Student: The target is a phosphopantetheine binding protein from Chitinophagaceae. Its site spans helices and loops, mixing hydrophobic and polar side chains.

Target sequence: MEVKDKIRAFIVKNMSVWDDDIVLADTDNIFEKGFVNSLFAMQLLNFAEQEFNITIDNSEIDIANFSSVSNMEQLVTRKLLLLHAR

Starting minibinder, 88 residues: NSLDERARRIFEKAQLALELSRYMTKEEREEFLRELQRLAEKGPITEEDIFDVAEEIAERREGDPDTEEDTAKIREVIERYRKRLAAQ

Predicted complex (target, then binder):
Amino acid sequence: MEVKDKIRAFIVKNMSVWDDDIVLADTDNIFEKGFVNSLFAMQLLNFAEQEFNITIDNSEIDIANFSSVSNMEQLVTRKLLLLHAR
Amino acid sequence: NSLDERARRIFEKAQLALELSRYMTKEEREEFLRELQRLAEKGPITEEDIFDVAEEIAERREGDPDTEEDTAKIREVIERYRKRLAAQ
Repeated sequence: MEVKDKIRAFIVKNMSVWDDDIVLADTDNIFEKGFVNSLFAMQLLNFAEQEFNITIDNSEIDIANFSSVSNMEQLVTRKLLLLHAR
Repeated sequence: NSLDERARRIFEKAQLALELSRYMTKEEREEFLRELQRLAEKGPITEEDIFDVAEEIAERREGDPDTEEDTAKIREVIERYRKRLAAQ
């Protein structure tokens, strides 16, 4: 399963508690949709580190990186590339 | 920008939780998040809620030399964030 597909599945699973008919486009801003609270953000960060075996730096924890599936995929991909470039 | 400010506050709590979780075992991290989820059922999670749950984990393993350094790190993170909150 691709990085983007794993991220989308995690987010949609959280959202299905609210509405089974929700469709999440990869570029949708999840903060604008009102789906994100502090607990979900905590779970999302833990999921990203554990699922992809990366370390997310404090400076990378921002809305630019975590506002959409596409932005999260780009962050994860960059972190994975940096790990393998060593 | 009210969206950016709300997101910033959300991520401040999430960043705190992530920093603390790095000094926990996998089992402790799962317990940490599970307890925070239980508290969230009662209302919005506060920074003090996060401190309290992390301190419970630290207290449980107090005196164990194998985890002493990680336990000290948990307490350092809590102290740093308390100072930041007091300055706001």

How do they meet?

Tutor: The binder's helix 1 lies across target Phe31, Ala41, Met42, Ile61 and Ile63, reaching Glu49 and Asn58. Helix 2 meets target Leu39 and Asn46. All structures and outcomes here are computed, not measured. Each design builds on the best so far, the incumbent.

Student: In helix 1, Lys13 touches target Ser38, while Arg22 forms a salt bridge with target Glu49 and hydrogen-bonds to the Ile56 backbone. What does Lys13Arg/Arg22Tyr do to affinity?

Tutor: It sharply lowers predicted affinity. The binder shifts, Arg13 grazes target Ser38, and Tyr22 lies against target Asn58 and Ile61. Losing the salt bridge may hurt, though neither substitution is isolated.

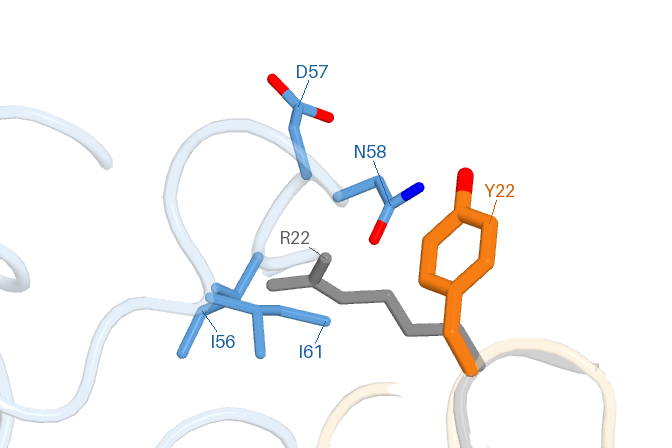
Arg22Tyr, with the old binder overlaid on the new pose, shows the old side chain in gray, the new in orange, and target Ile56, Asp57, Asn58 and Ile61 in blue. Only one of the repeated predictions is pictured each time, with dashes for its possible hydrogen bonds; the description keeps to bonds found in a majority of the models.

Student: Also in helix 1, Ala14 touches target Ala41 and Met42, and Gln15 touches target Asn58 and Ile61. True or false: Ala14Val/Gln15Asn would boost affinity.

Tutor: False; predicted affinity goes down. Val14 moves to target Ser38 and Ile63, and Asn15 scarcely reaches the latter. Branched valine may not fit where alanine sits.

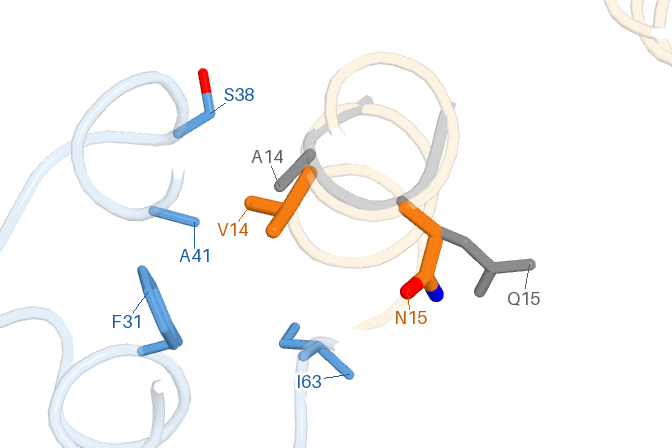
Ala14Val/Gln15Asn is overlaid near target Phe31, Ser38, Ala41 and Ile63.

Student: Ile10 in helix 1 contacts target Phe31, Val36 and Asn37; Gln37 in helix 2 contacts target Leu39. Is Ile10Ala/Gln37Leu worse at binding than the incumbent?

Tutor: No, it is predicted to be equivalent, so the incumbent stays. In a shifted pose, Ala10 meets target Ser38 and Leu37 keeps target Leu39. New packing elsewhere may offset the losses.

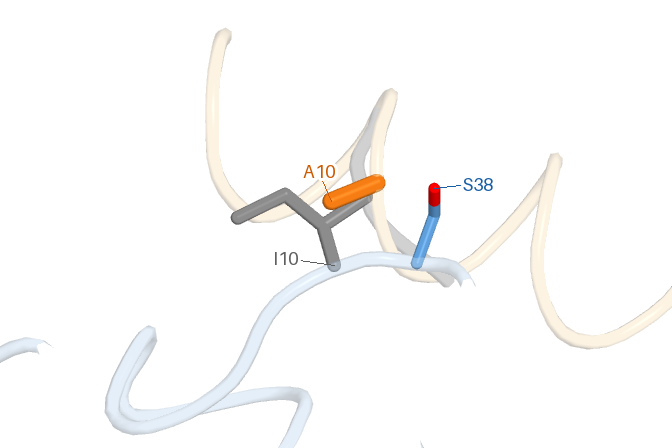
Ile10Ala is overlaid beside target Ser38.

Student: Leu3, early in helix 1, rests on target Phe31 and Glu32, and Leu33 in helix 2 on target Asn46. True or false: Leu3Lys/Leu33Asn strengthens binding.

Tutor: False; modelled binding gets much weaker. Lys3 finds no lasting partner, and Asn33 only brushes target Leu39. The polar replacements seem to surrender leucine packing without compensation.

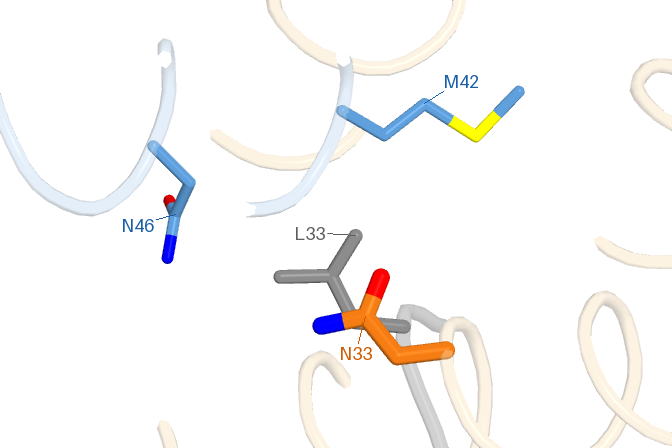
Leu33Asn appears with target Met42 and Asn46.

Student: Phe11 in helix 1 sits among target Phe31, Ala41, Ile61, Asp62 and Phe66. Leu36 in helix 2 grazes target Leu39 and Met42. How does Phe11Leu/Leu36Phe look for binding?

Tutor: Poor; predicted binding deteriorates. The binder moves, leaving Leu11 on target Phe31 and Glu32, and Phe36 on target Leu39. Either removing one ring or adding the other could be responsible.

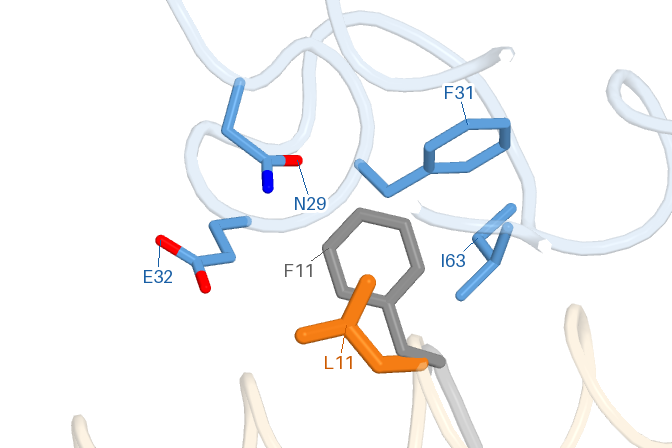
Phe11Leu is overlaid near target Asn29, Phe31, Glu32 and Ile63.

Student: Ala7 in helix 1 touches target Phe31 and Ile63, and Ala40 in helix 2 touches target Leu39. Would Ala7Tyr/Ala40Arg bind any differently from the incumbent?

Tutor: No, essentially no differently in the prediction. Tyr7 reaches target Glu32, Lys33 and Gly34, while Arg40 meets target Asn37 and Leu39. A change of pose apparently accommodates the bulk.

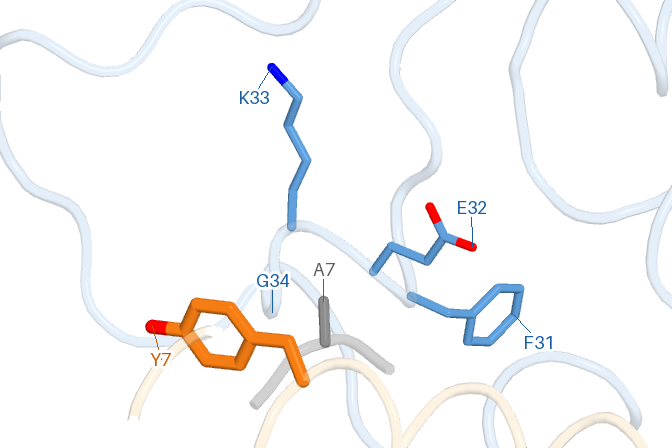
Ala7Tyr is overlaid near target Phe31, Glu32, Lys33 and Gly34.

Student: Binder Leu3 still rests on target Phe31 and Glu32, and Ala14 on target Ala41 and Met42. What does Leu3Trp/Ala14Ile do to affinity?

Tutor: It greatly lowers predicted affinity. The binder cannot be placed reliably, so there are no new contacts to interpret. Crowding at position 14 is only a guess.

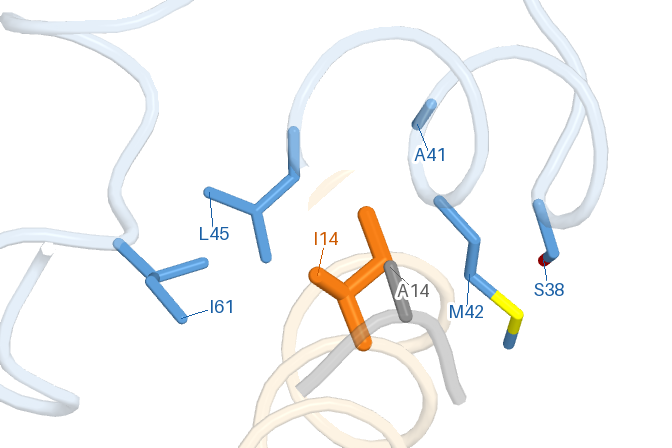
Ala14Ile appears with target Ser38, Ala41, Met42, Leu45 and Ile61.

Student: Binder Phe11 occupies the patch around target Phe31, Ile61 and Phe66, and Ala40 touches target Leu39. True or false: Phe11Leu/Ala40Gln would boost affinity.

Tutor: True, predicted affinity goes up, and this becomes the incumbent. The pose shifts: Leu11 meets target Phe31 and Glu32, Gln40 keeps target Leu39, and binder Leu18 gains target Ala41. Since Phe11Leu loses when paired with Leu36Phe, the accompanying helix 2 substitution appears to matter, though the contacts do not show why.

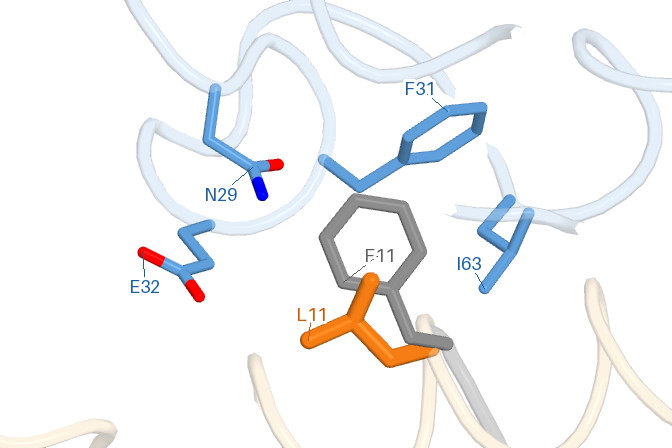
Phe11Leu is overlaid beside target Asn29, Phe31, Glu32 and Ile63.

Student: In this incumbent, Ile10 touches target Ser38, and Ala14 touches target Phe31 and Ser38. Is Ile10Asn/Ala14Phe worse at binding?

Tutor: Yes, it is predicted to be far worse. Asn10 hydrogen-bonds to the target's Val36 backbone, and Phe14 adds target Asn37, Ala41 and Ile63. But binder Leu11 loses target Phe31, and Leu18 loses target Met42 and Asp62. The ring may gain contacts at its neighbours' expense.

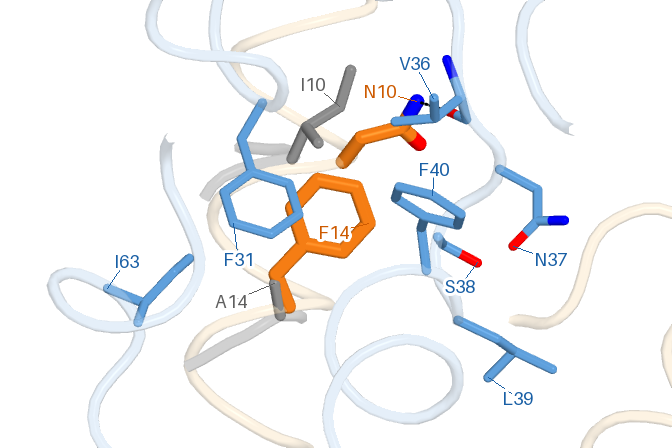
Ile10Asn/Ala14Phe appears with target Phe31, Val36, Asn37, Ser38 and Ile63.

Student: Binder Gln15 now hydrogen-bonds to the target's Ile63 backbone. Arg22 bonds to target Asn58 and the Ile61 backbone, with a salt bridge to Asp62. True or false: Gln15Tyr/Arg22Lys strengthens binding.

Tutor: False; computed binding gets weaker. Tyr15 touches target Ile63 without the hydrogen bond. Lys22 keeps target Asn58 but loses the Ile61 bond and the salt bridge, suggesting that charge alone cannot replace arginine's reach and bonding geometry.

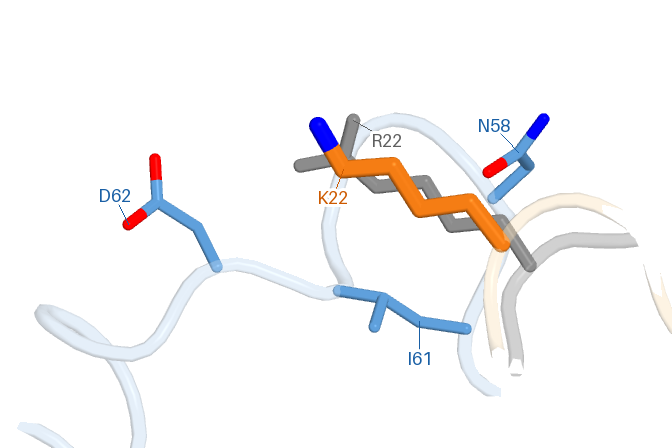
Arg22Lys appears with target Asn58, Ile61 and Asp62.

Student: Ala14 contacts target Phe31 and Ser38, while Ser21, further along helix 1, skims target Met42. How does Ala14His/Ser21Ile look?

Tutor: Poor; modelled binding deteriorates. His14 hydrogen-bonds to the target backbone at Asn37, Ser38 and Phe40, and Ile21 meets target Met42 and Ile61. However, binder Leu18 loses target Met42 and Phe66, and Arg22 loses its salt bridge, which may outweigh the gains.

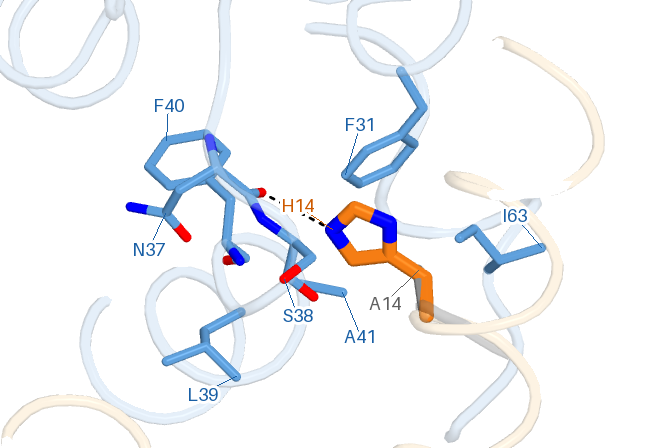
Ala14His appears with target Phe31, Asn37, Ser38, Phe40 and Ala41.

Student: Binder Ala7 touches target Glu32. Leu18 in helix 1 nestles among target Ala41, Met42, Ile61, Asp62, Ile63 and Phe66. Would Ala7Met/Leu18Met bind any differently?

Tutor: No, expected binding is about the same. Met7 reaches target Gly34, and Met18 keeps leucine's partners except Asp62. Flexible, nonpolar methionine plausibly fills the same space.

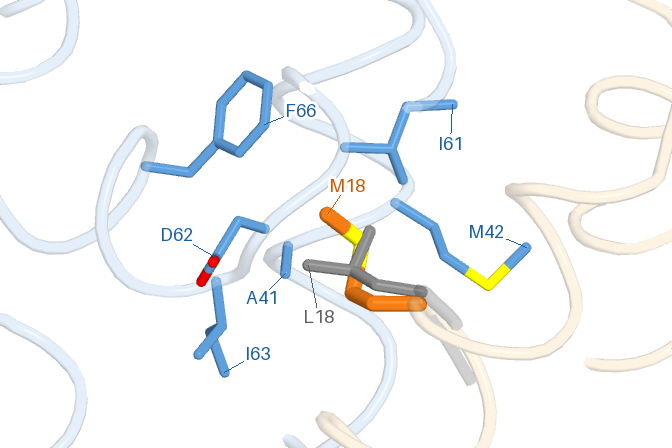
Leu18Met appears with target Ala41, Met42, Ile61, Asp62, Ile63 and Phe66.

Student: Binder Leu11 contacts target Phe31 and Glu32, and Lys26 in helix 2 hardly reaches target Glu49 and Gln50. What does Leu11Phe/Lys26His do to affinity?

Tutor: It lowers predicted affinity. Phe11 adds target Ile63 without regaining its original seat, and His26 just grazes target Glu49. Leucine may suit this pose better, but the contacts do not explain the drop.

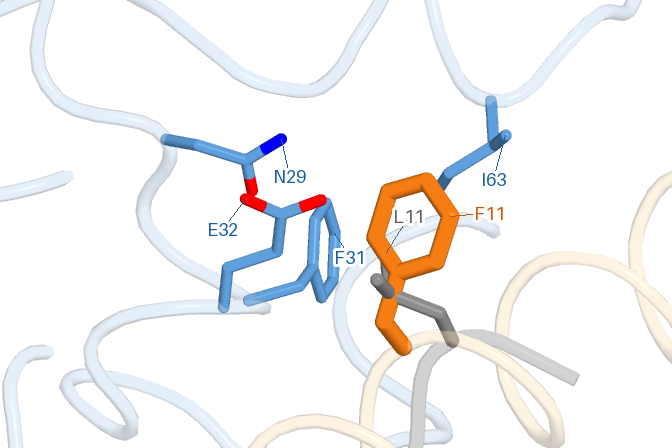
Leu11Phe appears with target Asn29, Phe31, Glu32 and Ile63.

Student: Binder Ile10 touches target Ser38, and Phe32 in helix 2 touches target Met42. True or false: Ile10Leu/Phe32Trp would boost affinity.

Tutor: False; predicted affinity falls steeply. Both positions keep their partners, and Leu10 adds target Phe31, so the contacts leave this loss unexplained.

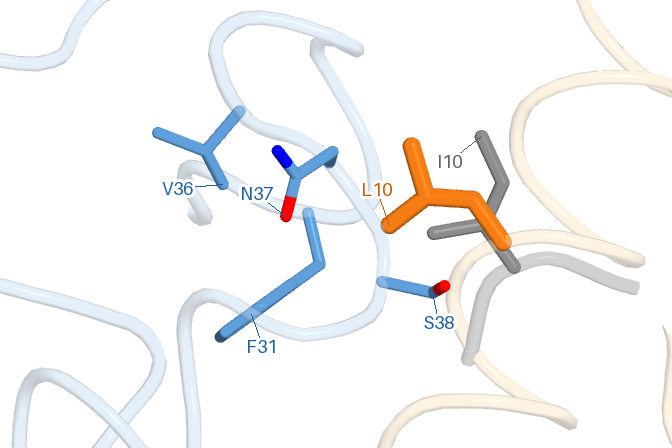
Ile10Leu appears with target Phe31, Val36, Asn37 and Ser38.

Student: Binder Leu11 lies against target Phe31 and Glu32, and Leu36 against target Leu39. Is Leu11His/Leu36Met worse at binding than the incumbent?

Tutor: No, it is computed to be equivalent, and is not carried forward. His11 meets target Phe31 and Ile63, while Met36 keeps target Leu39. Both seem to preserve enough packing.

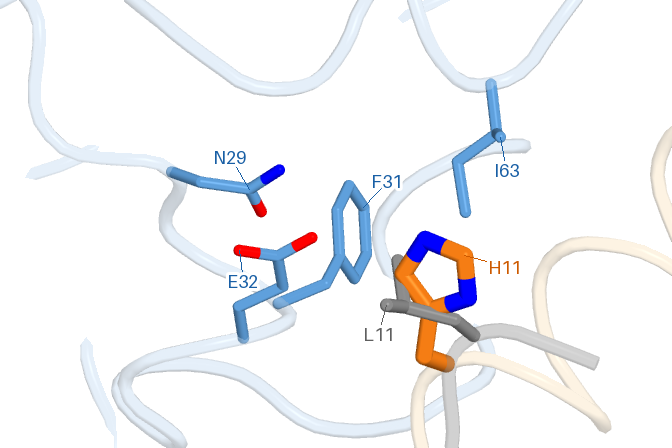
Leu11His appears with target Asn29, Phe31, Glu32 and Ile63.

Student: Binder Leu18 sits in the hydrophobic patch around target Met42, Ile61 and Phe66, while its neighbour Glu19 has no stable contact. True or false: Leu18Gln/Glu19Gln strengthens binding.

Tutor: True, predicted binding improves, making this the incumbent. Gln18 touches target Leu45 and Ile61 and hydrogen-bonds to Glu49, Asn58 and the Ile56 backbone. Gln19 also bonds to target Asn58. The pose shifts, restoring many starting contacts, including binder Arg22's salt bridge with target Glu49. Amides both donate and accept hydrogen bonds, which probably suits this polar edge, although neither substitution earns the credit alone.

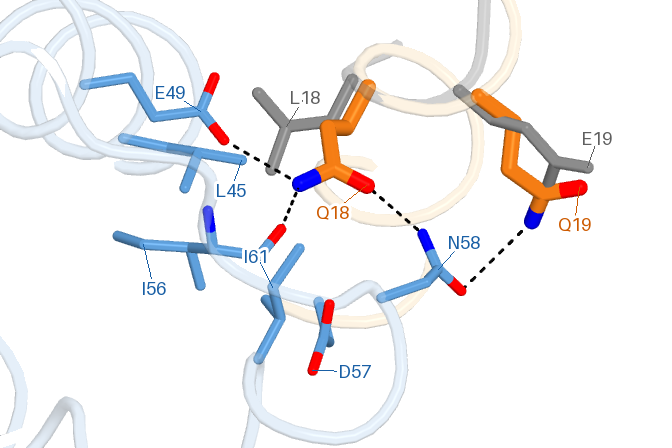
Leu18Gln/Glu19Gln is overlaid near target Leu45, Glu49, Ile56, Asn58 and Ile61.

Student: Which design is best overall?

Tutor: The predictions favor this one, which carries Phe11Leu/Leu18Gln/Glu19Gln/Ala40Gln and has a confidently modelled interface.

Final sequence: NSLDERARRILEKAQLAQQLSRYMTKEEREEFLRELQRLQEKGPITEEDIFDVAEEIAERREGDPDTEEDTAKIREVIERYRKRLAAQ

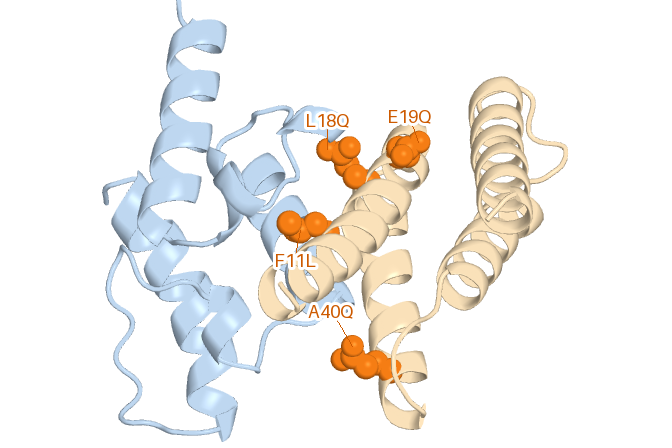
The final complex shows the target in pale blue and the binder in pale orange, with side chains that differ from the start as orange spheres.

Student: So what does this target want from a binder?

Tutor: The predictions favor a helix with a nonpolar stretch followed by a polar one. Binder Leu3, Ala7, Ile10 and Leu11 gather around target Phe31, with Leu11 also reaching target Ile61, Ile63 and Phe66. Small Ala14 and Ala17 lie against target Ala41 and Met42. Then binder Gln15, Gln18, Gln19 and Arg22 supply polar bonds to target Glu49, Asn58 and nearby backbone. From helix 2, Leu33 covers target Met42 and Asn46, while Gln37 and Gln40 meet target Leu39, with Gln40 also bonding to target Asn37.

The predictions disfavor enlarging binder Ala14: designs with valine, isoleucine, phenylalanine or histidine there all lose, even when they add contacts. Designs replacing Leu3 or Arg22 also lose, whereas position 7 tolerates larger residues. Because the substitutions come in pairs, these preferences are inferences, but they point to compact packing on the target's hydrophobic patch, with glutamine and arginine along its polar edge.